# Substitutions in a nanobody against a Pseudoalteromonas exonuclease domain protein

The target is an exonuclease domain-containing protein from Pseudoalteromonas.

Target sequence: MRWKFPWFFKHGAARELWLDSELVVLDLELTGLDPTQHEIVSAAWVIIRRGRIVLAESRYLINRSVKSLAQSPVYHGIDDAQLAKGVDIKVIMREFAEALEGRVLVCHHTALDWAFIKKSFAALGIATRPNQMIDTLKIEKSRLLRQHQQVIQDQLRLPACRERYGLPDYQNHNALSDALATAELLLAQVNHLGSEKHVKLSALV

Starting nanobody, numbered sequentially along the chain: QVQLVESGGGLVQAGGSLRLSCAASGFTRFINMMAWYRQAPGKEREWVAAIFSDGGLPKYADSVKGRFTISRDNAKNTVYLQMNSLKPEDTAVYYCYVFSGGPYWGQGTQVTVSA

A model of the two together, with the target as the first chain:
Amino acid sequence: MRWKFPWFFKHGAARELWLDSELVVLDLELTGLDPTQHEIVSAAWVIIRRGRIVLAESRYLINRSVKSLAQSPVYHGIDDAQLAKGVDIKVIMREFAEALEGRVLVCHHTALDWAFIKKSFAALGIATRPNQMIDTLKIEKSRLLRQHQQVIQDQLRLPACRERYGLPDYQNHNALSDALATAELLLAQVNHLGSEKHVKLSALV
Amino acid sequence: QVQLVESGGGLVQAGGSLRLSCAASGFTRFINMMAWYRQAPGKEREWVAAIFSDGGLPKYADSVKGRFTISRDNAKNTVYLQMNSLKPEDTAVYYCYVFSGGPYWGQGTQVTVSA
């Protein structure tokens, strides 16, 4: 039996054009930044297929099972009444696992969001993993460093990154609008790198 | 060369209607989203409505929900904003916006709503 399936993904990703991969762009609203102590409040994702945002396949789900919002509504605006209308975390994770299957994961600061997802997947016995991971924050940091600029953390927040590409602000800052904002940022970053049809996936990983 | 041409602005009495259009041409990349923004004198430009290519899933600012309708003609790459029940507070320059690998803005069209 061959156990080299991850090996094939690695070699394929190094030569694959970004347009030949499907991407799932995820954003999470969290009660805090520590996956061991904090919870997912909401999750949203959008699909990118051949450079096109497929909004019809997007999802936005609120986690009814959150035990404590604490001070997090100041940042995401979800109160107890909205939580009560949500779904169980199990439903969210199983739907996201299905969306992630066979796709590249994209987030703004992917290590953070993946840490929360990975913990929830482990608790539910879900083995699904992304083919590759793209981090729009890391792409932008690399751009600024190539331009010989000192980079401070505030310059890498999603709104600041978007502003450098002339992208306008969304008034509603929920997980879905942030997932869309991240998807648009990625498309703008790809366009900045060169002709989109020639950009390799490895340039984004 | 990329062009965004807005039309349909003008002067209208409160309670009246206007229909804006924006014809997009010269784009070589897929147009993912088209939208309308507006800017009143002395105020910042604000989002009004947006429509995505794949789903036609319109989104609206709270101040215009139920009164304005965004639509698009994919064959003509033209986006429309039907504005009904207009109020003096809707007075602004209305800008067409297109996202296609980056942002593109029209020159704007004036809408004036008299009391």

All structures and binding effects described here come from computation, not measurement.

Design 1. In the binder's CDR3, F99 rests against target L167, E184 and L187, while the backbone of G101 hydrogen-bonds to target N191. Imagine a version that differs only by F99H and G101T. How would its affinity compare? Result: Predicted affinity is far lower, so the starting design remains the incumbent, the best so far. The model finds no reliable placement for the variant. A more polar ring may suit the target's leucines poorly, but either substitution could be responsible.

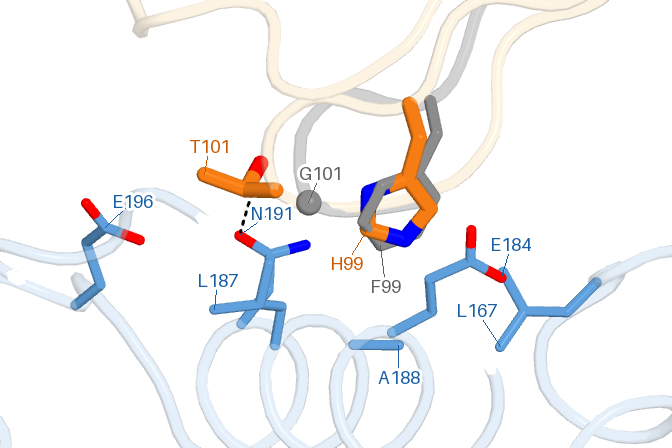
F99H and G101T near target L167, E184, L187 and N191, with old side chains gray, new ones orange and target residues blue. In every panel, a dashed line is a polar contact in that particular model; the text goes by what most predictions agree on, which may be fewer bonds.

Design 2. F99L alone puts a branched aliphatic side chain where the binder's ring meets target L167, E184 and L187. Could it cost the binder some of its grip? Result: Yes, the predicted grip loosens, and the incumbent stays. L99 keeps only the E184 contact. Binder N32 now touches target L187, and binder G101 trades its hydrogen bond to target N191 for one to the backbone of A188. Leucine is hydrophobic, but probably cannot cover this patch as phenylalanine does.

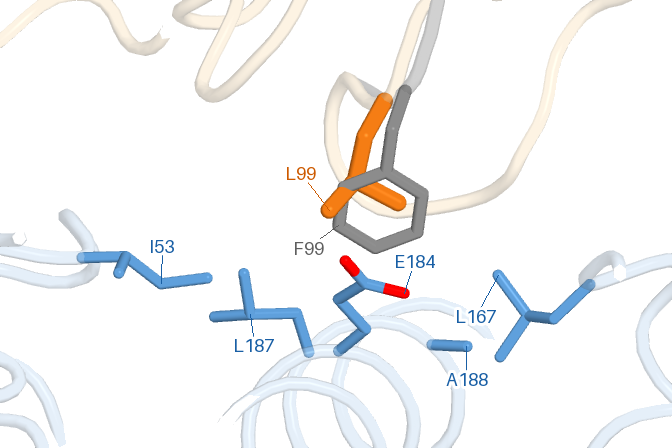
F99L with target L167, E184, L187 and A188.

Design 3. Binder F30, in CDR1, lies against target R52. How does the F30S substitution alter the interaction? Result: The modelled interaction is greatly diminished, and F30 is kept. No dependable binding arrangement emerges. An aromatic ring offers arginine a broad face for packing and cation–π attraction, which a small serine presumably cannot replace.

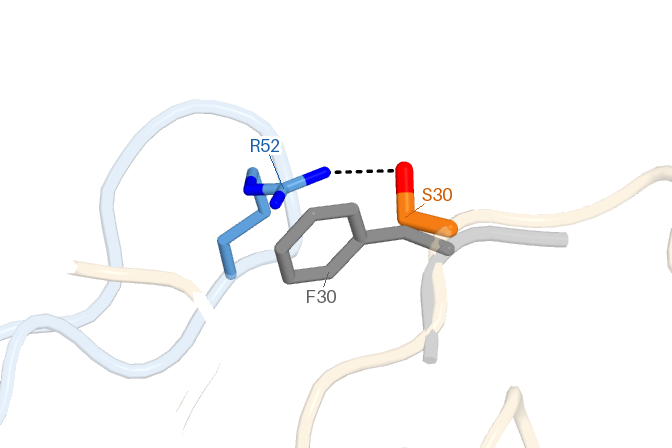
F30S beside target R52.

Design 4. Binder D54, in CDR2, touches target V54 and L55 and hydrogen-bonds to the backbone of L55 and A56. Binder G101 bonds through its own backbone to target N191. Is binding preserved with D54N and G101S? Result: No, predicted binding is sharply reduced, and both are dropped. N54 bonds to the backbone of target I53 instead, and S101 touches N191 without the hydrogen bond. Aspartate may be the better acceptor for that stretch of backbone, although the two effects cannot be separated.

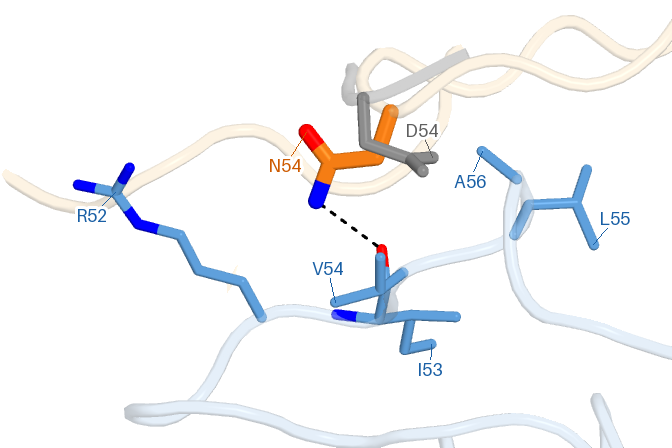
D54N along target I53, V54, L55 and A56.

Design 5. F30N replaces the binder ring that sits against target R52 with a small amide. Does it make the association less stable? Result: Yes, the computed association is much less stable, so the incumbent holds. N30 still touches R52 and adds a hydrogen bond to it, as does binder S53. These bonds apparently fail to make up for the ring, perhaps because water competes for the same polar groups.

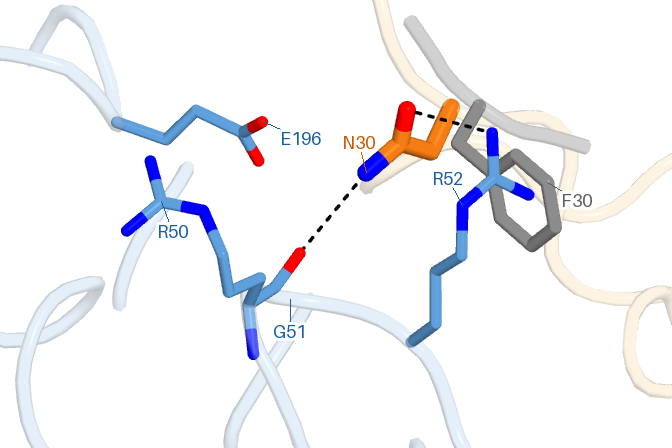
F30N with target R50, G51, R52 and E196.

Design 6. Binder L57, in CDR2, only grazes target L55, while Y97, in CDR3, leans on target P168. Picture the incumbent with L57K and Y97H. How would its affinity compare? Result: Predicted affinity is lower, and neither substitution is kept. K57 still grazes L55 and H97 still meets P168, so the contacts do not explain the loss or show which change causes it.

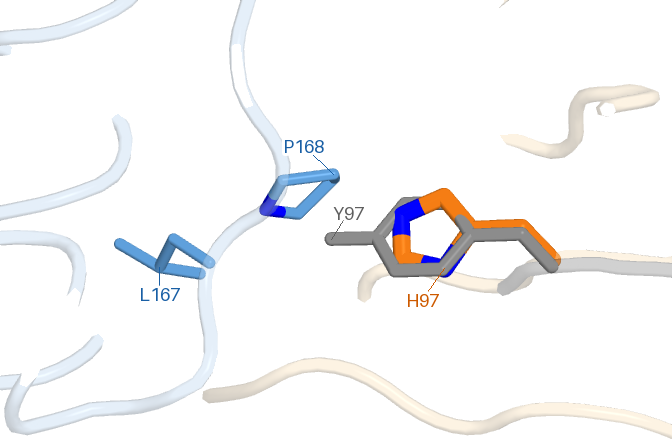
Y97H beside target L167 and P168.

Design 7. Binder Y97 contacts target P168, and binder F99 covers target L167, E184 and L187. Could Y97K with F99M weaken the binder's hold? Result: Yes, the hold is predicted to loosen, and the incumbent remains. The binder shifts on the target. K97 touches target G166 and bonds to its backbone, while M99 meets target Y165. Binder M33 and W47 gain packing around target P168, but binder Y37 loses it, and hydrogen bonds from binder R29 and W47 disappear. Removing both rings may unseat the original fit.

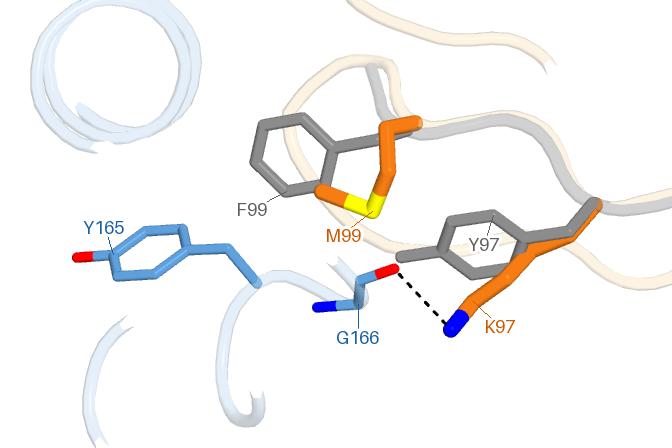
Y97K and F99M near target Y165 and G166, with the old binder overlaid on the new pose.

Design 8. F30R puts a positive charge where the binder's phenylalanine meets target R52. What does this do to the interaction? Result: The predicted interaction is strongly diminished, and the substitution is discarded. The variant cannot be placed with confidence. Loss of the ring is a plausible cause, possibly compounded by repulsion between the two arginines.

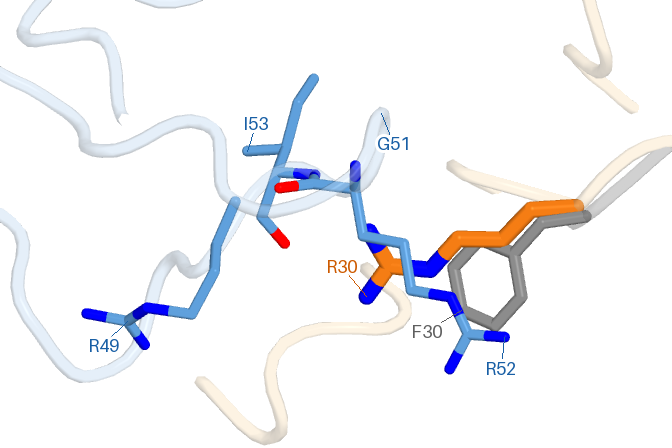
F30R overlaid on the earlier design's pose, near target R49, G51, R52 and I53.

Design 9. Binder L57 makes only glancing contact with target L55, and G102, in CDR3, has no consistent target partner. Is binding preserved in the variant carrying L57V and G102R? Result: Predicted binding is preserved and improved, making this the new incumbent. V57 still brushes L55, R102 just reaches target N191, and the backbone of binder W47 loses its hydrogen bond to target Q171. These contacts offer no clear explanation, and neither substitution can be credited alone.

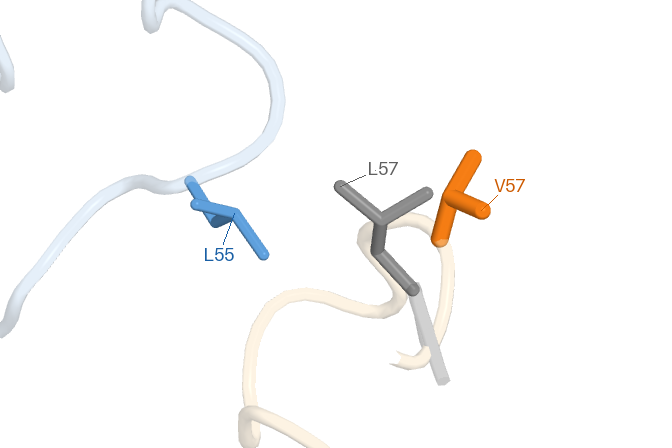
L57V beside target L55.

Design 10. In the new incumbent, binder F99 still lies across target L167, E184 and L187. Does F99L destabilize the association in this setting? Result: Yes, the modelled association becomes far less stable, and F99 stays. As in design 2, leucine retains only E184, which again suggests that the ring is needed to reach both target leucines. The bond from binder W47 to target Q171 returns without rescuing the design.

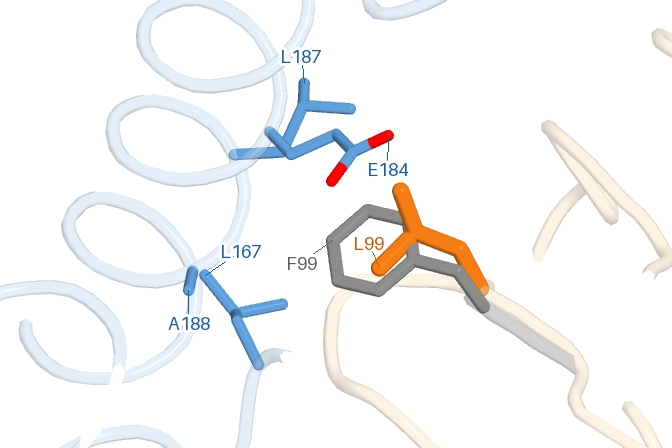
F99L among target L167, E184, L187 and A188.

Design 11. Suppose the only change is F30G, which removes the binder side chain resting on target R52. How would affinity compare with the incumbent's? Result: Expected affinity is lower, so the incumbent is unchanged. G30 hardly reaches R52, although binder W47 regains its bond to target Q171. Together with the serine, asparagine and arginine variants, this points to the value of the aromatic ring itself.

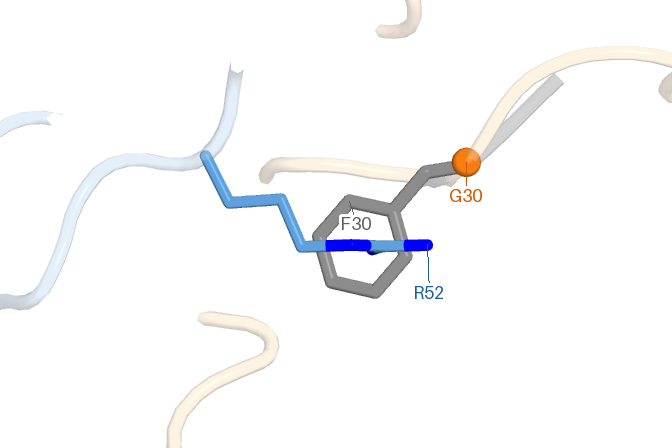
F30G next to target R52.

Design 12. In the binder's CDR1, R29 hydrogen-bonds to target N191, and N32 to the backbone of target I53. Could R29N with N32Q cost the binder some grip? Result: No, the predicted grip tightens, and both substitutions join the incumbent. N29 only skims target N191 and E196. Q32 keeps the I53 bond, adds another to the backbone of target G51, and touches target L187. Glutamine's extra reach is a likely contributor, but it is not tested apart from R29N.

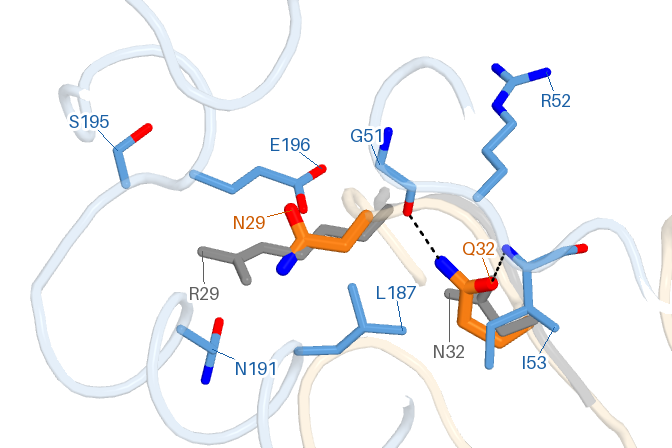
R29N and N32Q with target G51, I53, L187, N191 and E196.

Design 13. Binder Y97 sits against target P168. How does Y97H, this time on its own, alter the interaction? Result: It leaves the computed interaction essentially unaltered, and the incumbent keeps Y97. Histidine maintains the proline contact, so a smaller ring seems sufficient. This hints that L57K contributes to the loss in design 6, though the surrounding sequence has since changed.

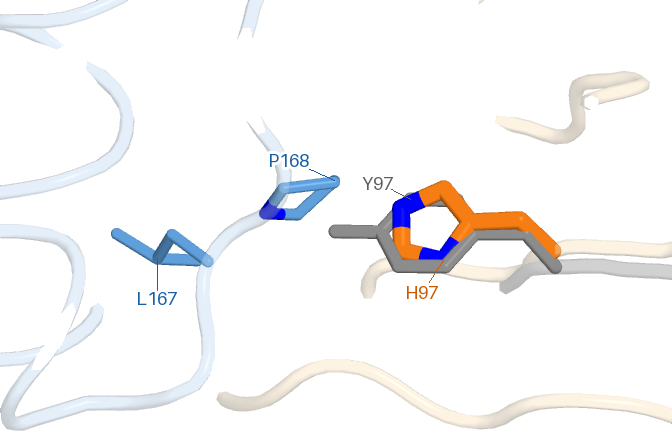
Y97H with target L167 and P168.

Design 14. Binder P103, in CDR3, lies along target Y165, G166 and L167. Is binding preserved in the P103V variant? Result: It is predicted to be preserved and improved, and the variant becomes the incumbent. V103 touches only G166, but contacts change elsewhere. Binder M33 and W47 gain packing against target P168, and W47 also meets Y170. Binder F52 leaves target I53, binder W105 leaves P168, and binder G101 loses its bond to target N191. Removing proline's backbone constraint may let the interface settle more favorably.

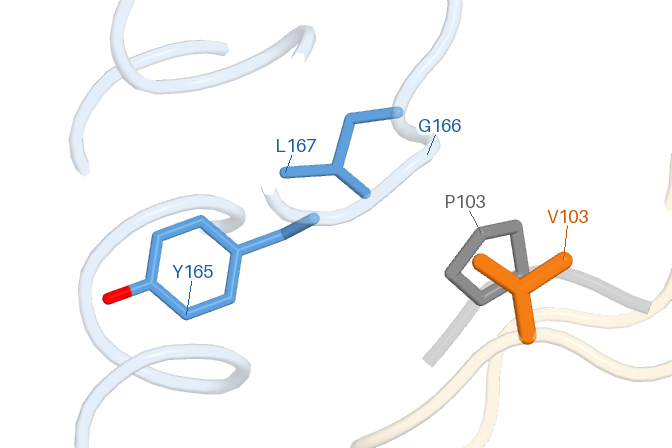
P103V alongside target Y165, G166 and L167.

Design 15. In the binder's CDR2, A50 lightly brushes target Y170, while D54 touches target V54 and L55 and bonds to the backbone of L55 and A56. Do A50L and D54L make the association less stable? Result: Yes, predicted stability falls steeply, and neither is kept. L50 presses against Y170, but binder W47 loses that contact, and binder D62 loses its backbone bond to target Q171. L54 meets target R52 and bonds to L55 only backbone to backbone. As in design 4, losing the aspartate's bonds may matter, though crowding by L50 could also contribute.

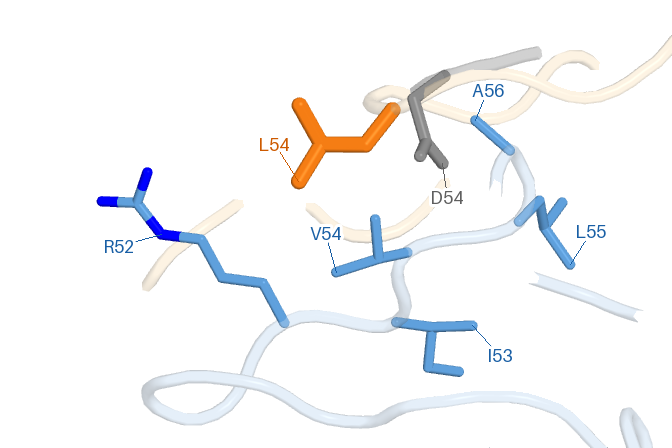
D54L near target R52, V54, L55 and A56.

Design 16. Binder F99 now spans target L167, E184, L187 and A188. Imagine the incumbent with only F99Q, a flexible amide in place of the ring. How would its affinity compare? Result: Predicted affinity is far lower, and the incumbent stands. The model yields no trustworthy arrangement of the complex. Glutamine probably lacks the broad nonpolar surface that this mostly hydrophobic patch favors.

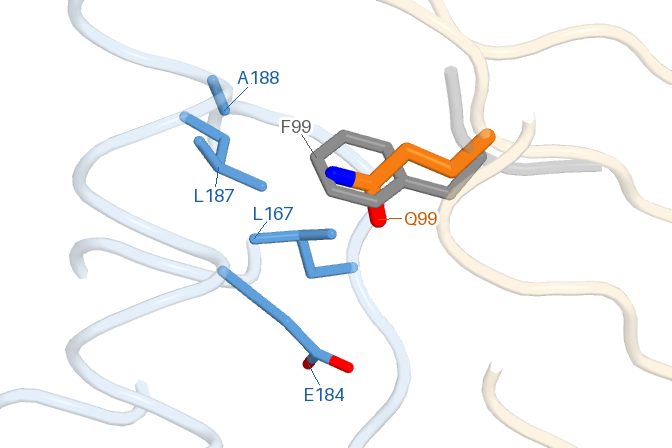
F99Q overlaid on the earlier design's pose, with target L167, E184, L187 and A188.

The best overall is design 14, which carries R29N, N32Q, L57V, G102R and P103V. It is predicted to bind far better than the starting nanobody, and its interface is modelled with confidence.

Final sequence: QVQLVESGGGLVQAGGSLRLSCAASGFTNFIQMMAWYRQAPGKEREWVAAIFSDGGVPKYADSVKGRFTISRDNAKNTVYLQMNSLKPEDTAVYYCYVFSGRVYWGQGTQVTVSA

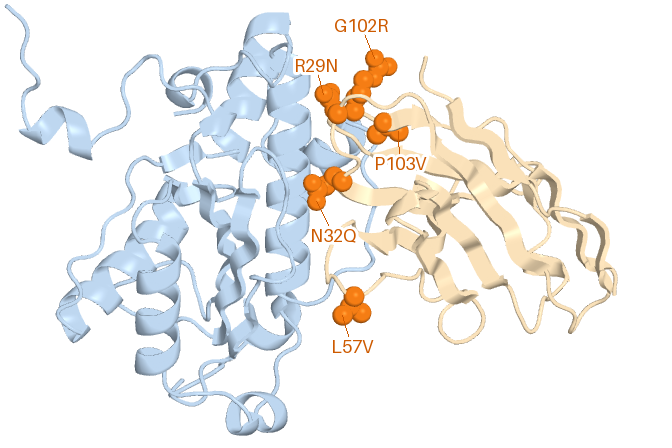
The whole final complex, with the target pale blue, the binder pale orange and side chains that differ from the start as orange spheres.

What does this target want from a binder? The predictions most clearly favor two phenylalanines: binder F99 against target L167, E184, L187 and A188, and binder F30 against target R52. They also appear to favor an aspartate at binder position 54, bonding to the backbone of target L55 and A56, although that position only ever changes alongside another.

Around target P168 and Y170, the favored design supplies mostly aromatic and nonpolar surface. Binder M33, Y37, W47 and Y97 surround the proline, while W47, F52 and K59 meet the tyrosine. Histidine serves about as well as tyrosine at binder position 97, and valine is preferred to proline at 103. Binder Q32, reaching the backbone of target I53 and touching L187, is favored together with N29. Likewise, binder V57 and R102 are supported only as a pair.

The predictions argue against small, polar or positively charged replacements for binder F30, against leucine or polar residues at 99 and, more tentatively, against giving up D54. They also caution against judging a design by its hydrogen bonds alone: improved designs lose some, and none of those gained makes up for the loss of either key phenylalanine.